Substitutions in a nanobody against an ABM domain-containing protein

The target is an ABM domain-containing protein from Actinomycetes.

Target sequence: MIYEYAYLYITRGREAEFERALVAASPILRSAEGCRSVDLYRDVEAEGPYLLRVGWASLEDHVEKFPKSKQAPEFAAAIEHFFDREPTLRHFDSQPVGAGIG

Starting nanobody, numbered sequentially along the chain: EVQLVESGGGVVQPGGSLRLSCAASGFLFYMYRMSWVRQAPGKGPEWVSSIRADSKEILYADSVKGRFTISRDNSKNTLYLQMNSLRPEDTALYYCARDFNSGGRYRFDVSSQGTLVTVSS

The two are predicted to dock like this:
């Protein structure tokens, strides 16, 4: 399992509207093959940026299958008009480095 | 690198048809609204048509409505323009563009170089 971390930059003044749109659209993303979780977080150091964390069963599910799915453009259409710059994203292993005995 | 590469231009008689293609690479094509724009010799750019990422909102300039059909195939990262019932005034350099939201307004931030369509007898 891997996490997609996408940094989303939202037009100033449209944050509450974006949050509602993302929450309403999240079932589209969760229905995509391999999608395991969808979480949205506000940036606490700046007004407007968000972190979208999406759990995928594999990297292939996000980078190969999702772009070809019907869900991708439907999800994009729900939220892309809120962005004030191109999102940035990276993928990470879901296992933390040095997972300890706790 | 973000790239848009178009093809399908040529010479056609009035009343004829052409299909333009625009291949996208270097970005998440499915995330963006896409447009076709044309520029006739000695004129400024004229917006032709736009299509939303999911194809559920499609807009046309009045001058082409009913004759041109925009479409996209997100699985192939390709935008299309089917041009039917072509007229001499449709003669132009046609290019595709990525629509990008900046400050709450869409802007064309990437465009292709263009393919020439000539409609003449």
């Amino acid at each position: 399992m891997i996490y997609e971390y996408a940094y989303l930059y939202i037009t100033r003044g449209r944050e509450a509207e974006f949050e509602r749109a993302l929450v309403a659209a999240s079932p589209i993303l969760r229905s995509a093959e391999g999608c395991r979780s969808v979480d949205l977080y506000r940036d606490v150091e700046a007004e407007g940026p968000y972190l979208l964390r999406v759990g995928w069963a594999s990297l292939e599910d996000h980078v190969e299958k999702f772009p070809k799915s019907k869900q991708a453009p439907e999800f994009a259409a729900a939220i892309e008009h809120f962005f004030d710059r191109e999102p940035t994203l990276r993928h990470f292993d879901s296992q933390p480095v040095g997972a300890g005995i706790g | 690198e973000v790239q848009l590469v178009e093809s399908g231009g040529g010479v056609v008689q009035p009343g004829g048809s052409l299909r333009l293609s625009c291949a996208a690479s270097g970005f998440l094509f499915y995330m963006y609204r896409m447009s076709w724009v044309r520029q006739a010799p000695g004129k400024g750019p004229e917006w032709v048509s736009s299509i939303r990422a999911d194809s559920k909102e499609i807009l046309y300039a009045d001058s082409v409505k009913g004759r041109f059909t925009i479409s996209r195939d997100n699985s192939k990262n390709t935008l299309y323009l089917q041009m039917n019932s072509l007229r001499p005034e449709d003669t132009a350099l046609y290019y595709c563009a990525r629509d990008f939201n900046s400050g709450g307004r869409y802007r064309f931030d990437v465009s292709s170089q263009g393919t020439l369509v000539t409609v003449s007898s």

All structures and binding effects here are computed estimates, and none has been checked by experiment.

1. The Tyr32→Lys variant ranks lower for predicted binding than the starting nanobody. The binder's Tyr32 lies against target Glu86 and hydrogen-bonds to it. Lysine could in principle pair with that acid, but no reliable binding pose emerges, so the charge alone apparently does not make up for the lost ring.

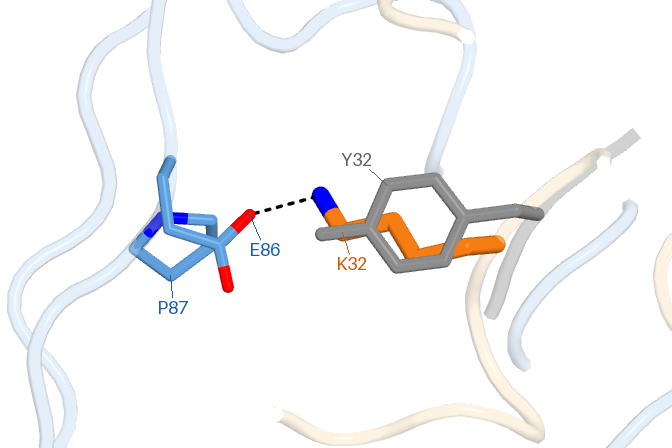
Tyr32→Lys near target Glu86 and Pro87, with the old side chain gray, the new one orange and target residues blue. Throughout, dashed lines are the polar contacts of just the one model drawn; the text follows the consensus of the predictions, so the two can differ.

2. With Phe27→Gly and Asp54→Lys, the modeled interface is far less stable. The binder's Phe27 only grazes target Glu86, while its Asp54 rests against Pro73 and Ala77 on a target helix. The variant cannot be placed with confidence. Glycine may loosen the first binding loop, or lysine may fit poorly against the helix.

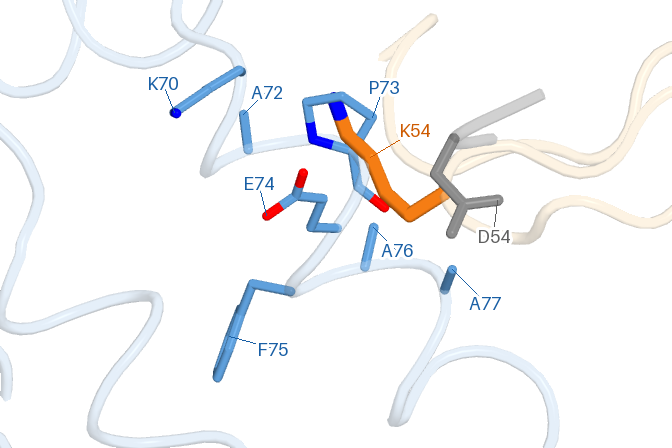
Asp54→Lys overlaid on the earlier pose, with target Lys70 and Ala72 through Ala77.

3. Tyr30→Met brings a large loss in predicted affinity. The binder's Tyr30 sits against a nonpolar patch formed by target Phe66, Pro67 and Ala72. Methionine is nonpolar too, yet it leaves the docking uncertain, which suggests that hydrophobicity alone is not enough here.

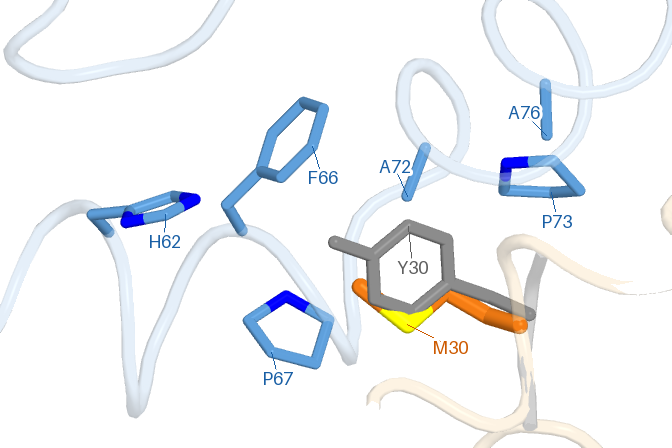
Tyr30→Met beside target residues including Phe66, Pro67 and Ala72.

4. If Lys56→Asp is applied, binding is expected to go down. The binder's Lys56 makes only glancing contact with target Glu74, and the variant has no dependable pose. Charges act at a distance, so the substitution may turn a mild attraction into repulsion.

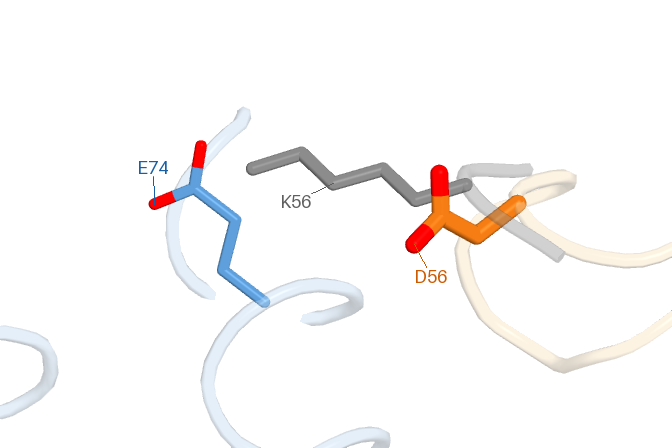
Lys56→Asp and target Glu74.

5. In the Arg98→Tyr variant, predicted recognition of the target is poorer. Arg98, at the base of the binder's third loop, forms a salt bridge with target Glu86. Neutral tyrosine cannot supply that charge pairing, which may be why the complex becomes ill defined.

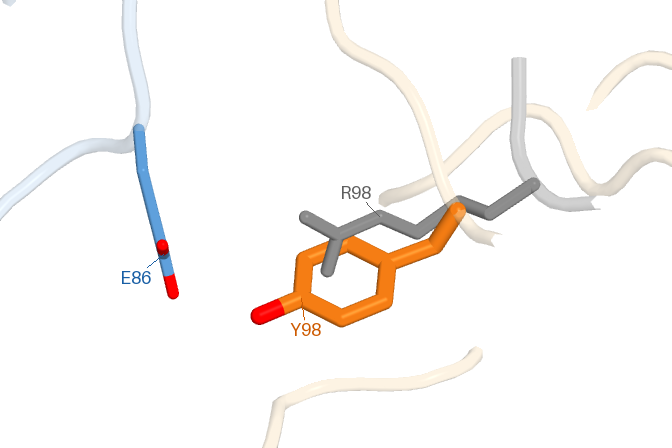
Arg98→Tyr and target Glu86.

6. Benchmarked against the starting nanobody, the variant with Tyr30→Thr and Tyr32→Lys ranks higher for predicted binding and becomes the current lead. Thr30 trades the ring's packing for a hydrogen bond to the backbone of target Pro67, and Lys32 forms a salt bridge with target Glu86. Nearby, the binder's Leu28 now meets target Pro67, and its Met31 reaches target Phe66 and Ala72. Since Lys32 alone fares worse, its effect depends on context. The smaller Thr30 may let the loop settle where lysine can reach the acid, although Thr30 is never tried alone.

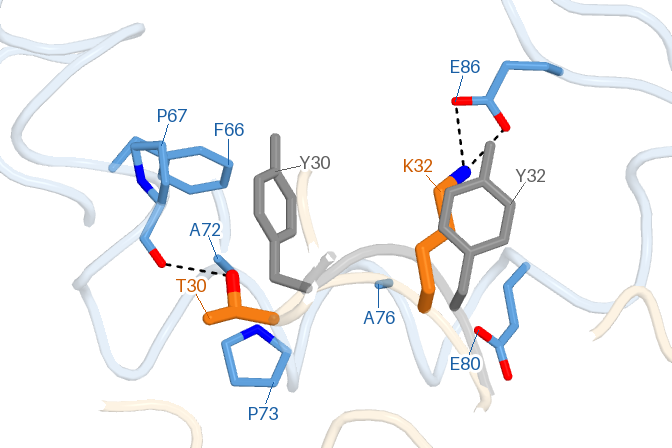
Tyr30→Thr and Tyr32→Lys with target residues including Phe66, Pro67, Ala72 and Glu86.

7. After Met31→Trp and Ala53→Ile, the interface is predicted to be much less stable than the current lead's. The binder's Met31 nestles among target Phe66, Ala72 and Ala76, and its Ala53 touches target Pro73. No convincing pose is found for the variant. Both substitutions add bulk where the surfaces already meet, so either could cause crowding.

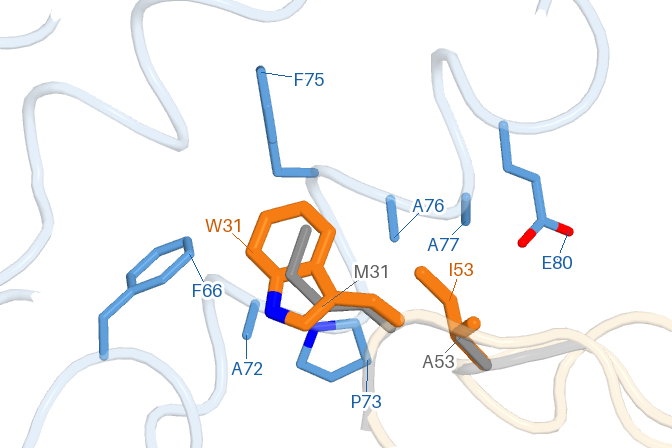
Met31→Trp and Ala53→Ile overlaid on the earlier pose, near target Phe66, Ala72, Pro73 and Ala76.

8. Ala53→Ser gives a gain in predicted affinity and is carried forward. The binder's Ser53 keeps alanine's contact with target Pro73 and adds a hydrogen bond to that residue's backbone. The likely advantage is a hydroxyl that reaches a helix carbonyl while taking up little extra room.

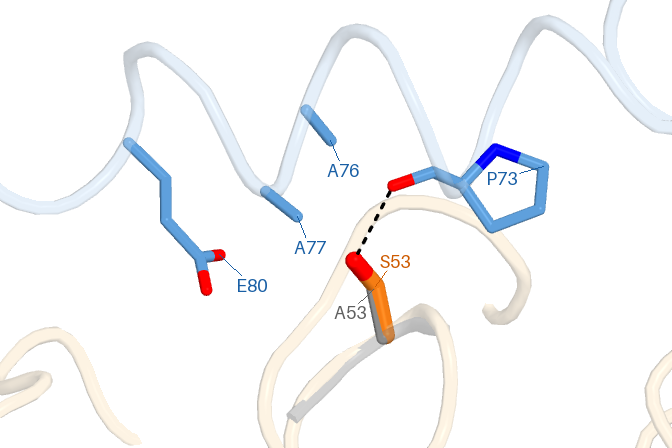
Ala53→Ser with target Pro73, Ala76, Ala77 and Glu80.

9. If Arg52→Trp and Ser53→Phe are introduced, predicted binding falls sharply. In the current lead, Arg52 leans on target Ala77 and Ser53 bonds to the backbone of target Pro73. The variant's placement is unreliable. Phenylalanine removes the hydroxyl, and adjacent aromatic rings may be too bulky for this helix face.

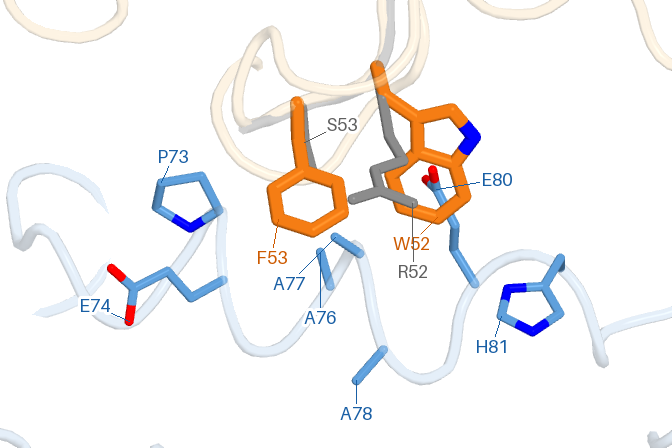
Arg52→Trp and Ser53→Phe overlaid on the earlier pose, near target Pro73, Ala77 and His81.

10. With Arg33→Lys and Phe100→Lys, modeled recognition is much poorer. The binder's Arg33 just brushes target Glu80, and its Phe100 lies against target Glu86. Lysines look like natural partners for these acids, but no well-defined complex results. Side-chain shape may matter more than charge at one or both positions.

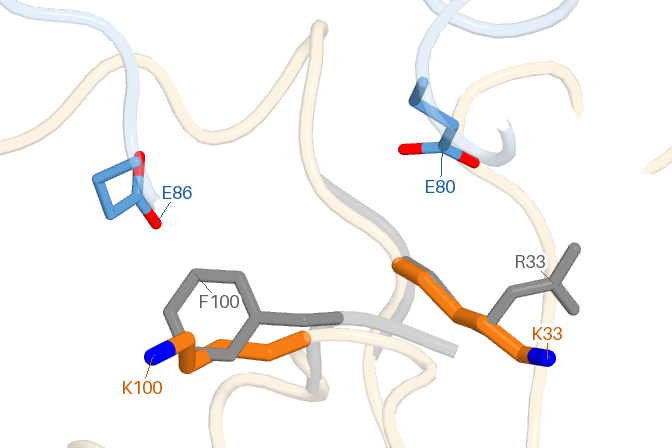
Arg33→Lys and Phe100→Lys overlaid on the earlier pose, with target Glu80 and Glu86.

11. Against the current lead, Asp54→Met ranks far lower for predicted binding. The binder's Asp54 contacts the nonpolar target residues Pro73 and Ala77, yet hydrophobic methionine yields no trustworthy pose. The short aspartate may fit the space better or help shape the binder's second loop.

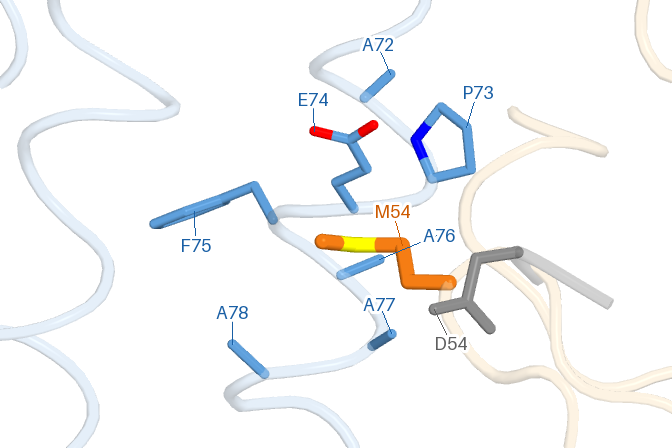
Asp54→Met overlaid on the earlier pose, with target Ala72 through Ala78.

12. The interface after Arg33→Tyr is computed to be far less stable. Where arginine hardly reaches target Glu80, the binder's Tyr33 presses against it and hydrogen-bonds to it through its own backbone. These added contacts do not explain the drop.

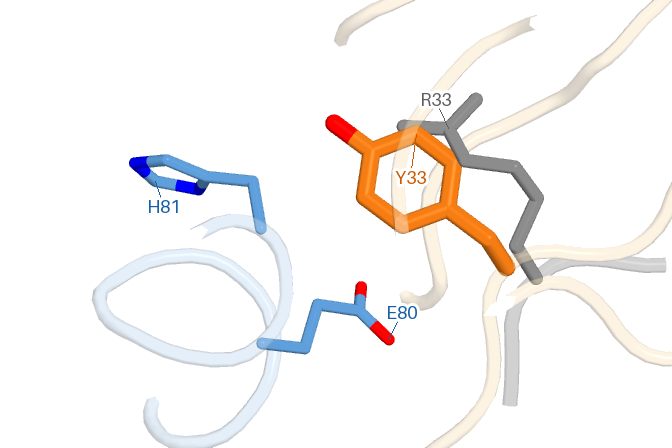
Arg33→Tyr with target Glu80 and His81.

13. Arg33→Trp produces a large loss in predicted affinity. The backbone of the binder's Trp33 also bonds to target Glu80, but its Asp54 loses contact with target Ala77. Both aromatic replacements remove a positive charge near Glu80 and might disturb neighboring loops, which could outweigh a new hydrogen bond.

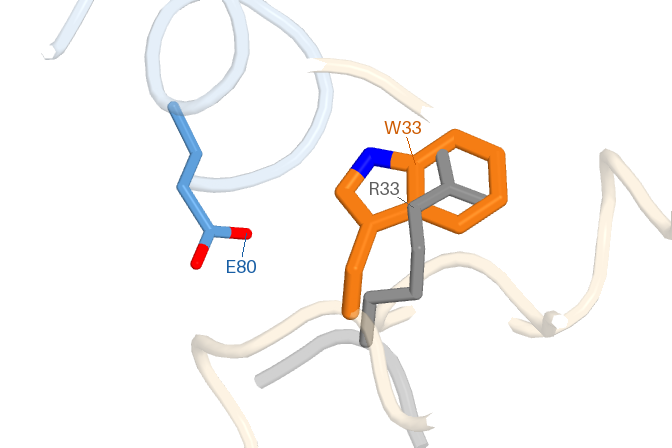
Arg33→Trp and target Glu80.

14. If Asp54→Glu is applied, binding is expected to drop steeply. Aspartate's fit against target Pro73 and Ala77 gives way to an uncertain pose, although the charge is unchanged. Every replacement tried at binder position 54 is longer than aspartate, so length is a plausible common problem.

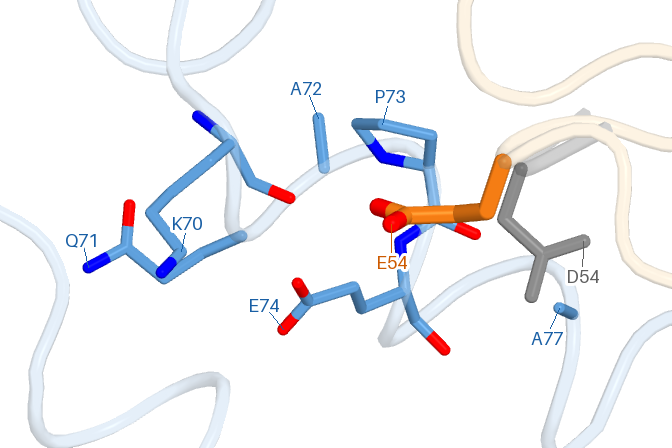
Asp54→Glu overlaid on the earlier pose, near target Pro73, Glu74 and Ala77.

15. In the variant with Phe100→Gln and Ser102→Ile, predicted recognition is far weaker. The binder's Phe100 rests on target Glu86, while its Ser102 only skims target His81. The variant does not dock convincingly. Losing the ring or adding a branched hydrophobe could unsettle the third loop, and the effects cannot be separated.

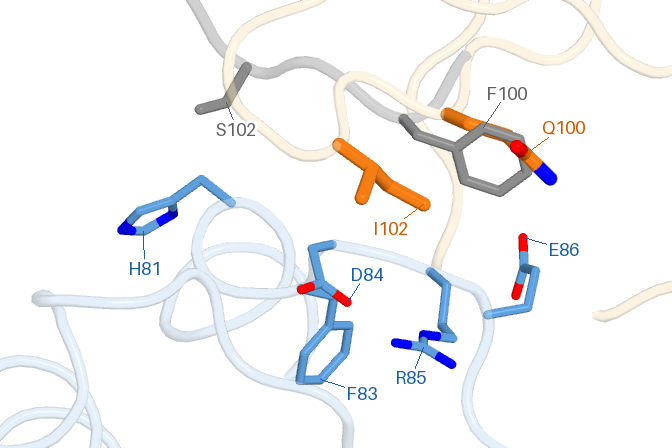
Phe100→Gln and Ser102→Ile overlaid on the earlier pose, with target His81 and Phe83 through Glu86.

16. Compared with the current lead, the variant with Arg52→Lys and Asn101→Lys ranks higher for predicted binding, and both substitutions are kept. Lys52 retains arginine's contact with target Ala77 and adds hydrogen bonds to that residue's backbone and to target His81. Asn101 has no consistent partner, whereas Lys101 bonds to the backbone of target His81 and Phe83 and lies along target Phe83 and Arg85. Its own backbone bonds to both the backbone and side chain of target Glu86, and the binder's Gly104 does likewise with target Asp84. Lysine plausibly suits the carbonyls exposed where the helix ends, though neither substitution can be credited alone.

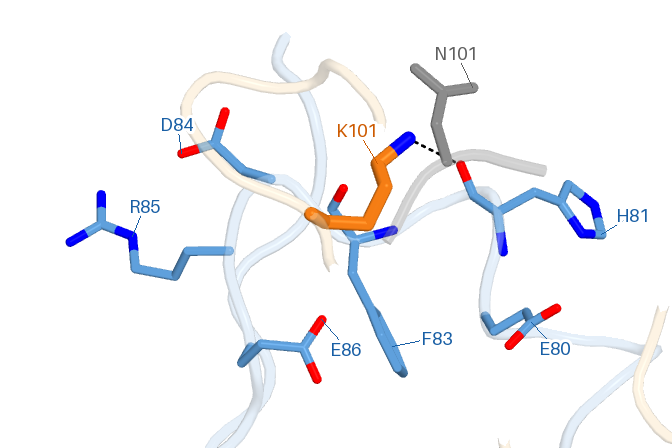
Asn101→Lys with target Glu80, His81 and Phe83 through Glu86, the earlier binder overlaid on the variant's pose.

17. After Lys52→Arg and Ser53→Val, the modeled interface is much less stable. In the current lead, Lys52 bonds to target Ala77 and His81, and Ser53 now bonds to the backbone of both target Pro73 and Ala77. The variant lacks a credible pose. Earlier leads accommodate Arg52, so suspicion falls on valine, which is branched and has no hydroxyl, but the reversion may also contribute.

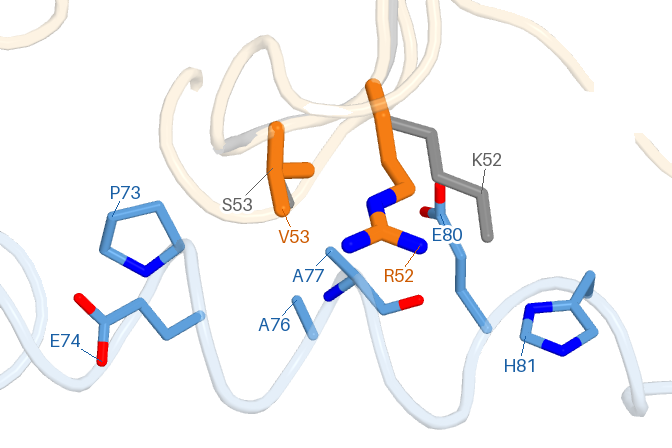
Lys52→Arg and Ser53→Val overlaid on the earlier pose, near target Pro73, Ala77 and His81.

18. Thr30→Asn with Phe100→Trp causes a large loss in predicted affinity. The binder's Thr30 bonds to the backbone of target Pro67 and its Phe100 contacts target Glu86, but the replacements cannot be positioned reliably. Asparagine stays polar and tryptophan stays aromatic, so altered geometry at either site is a reasonable guess.

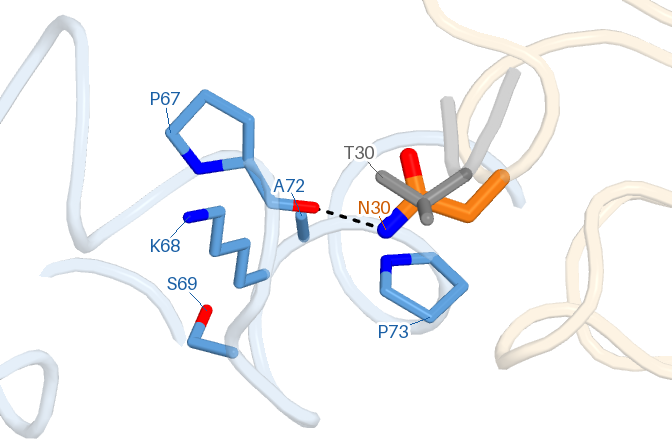
Thr30→Asn near target Pro67, Lys68, Ser69, Ala72 and Pro73.

The best design overall is variant 16, which carries Tyr30→Thr, Tyr32→Lys, Arg52→Lys, Ala53→Ser and Asn101→Lys. It ranks far above the start for predicted binding, and its interface is modeled with confidence.

Final sequence: EVQLVESGGGVVQPGGSLRLSCAASGFLFTMKRMSWVRQAPGKGPEWVSSIKSDSKEILYADSVKGRFTISRDNSKNTLYLQMNSLRPEDTALYYCARDFKSGGRYRFDVSSQGTLVTVSS

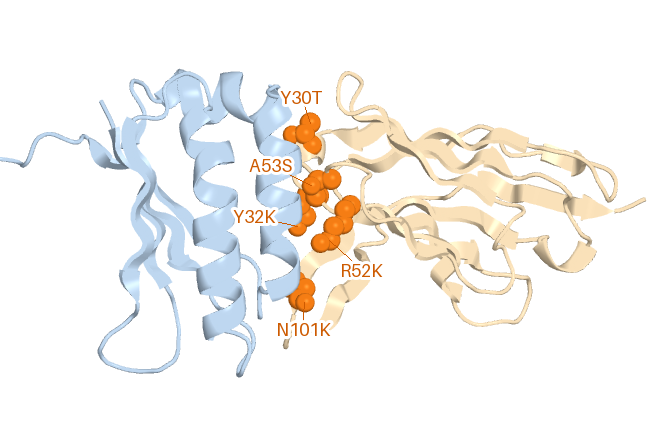
The final complex, with the target pale blue, the binder pale orange and side chains that differ from the start as orange spheres.

Against the target's helical surface, the predictions favor compact polar side chains that reach its backbone: binder Thr30 at target Pro67, and binder Ser53 at target Pro73 and Ala77. Around them, the binder's Leu28 and Met31 provide nonpolar packing, its short Asp54 fits against the helix, and its Lys52 links target Ala77 and His81.

Along the target loop from Phe83 to Glu86, the favored binder has Lys101 for packing and hydrogen bonds, with Gly103 and Gly104 pairing backbone to backbone with target Asp84. Target Glu86 is met by the binder's Phe100 and Lys32, the latter favored only alongside Thr30. The predictions also support keeping the binder's Arg33, Lys56 and Arg98.

They disfavor longer side chains at binder position 54, aromatics at 33 and an acid at 56. Extra bulk at 31, 52 or 53 and replacement of Phe100 also look risky, although that evidence comes only from paired substitutions.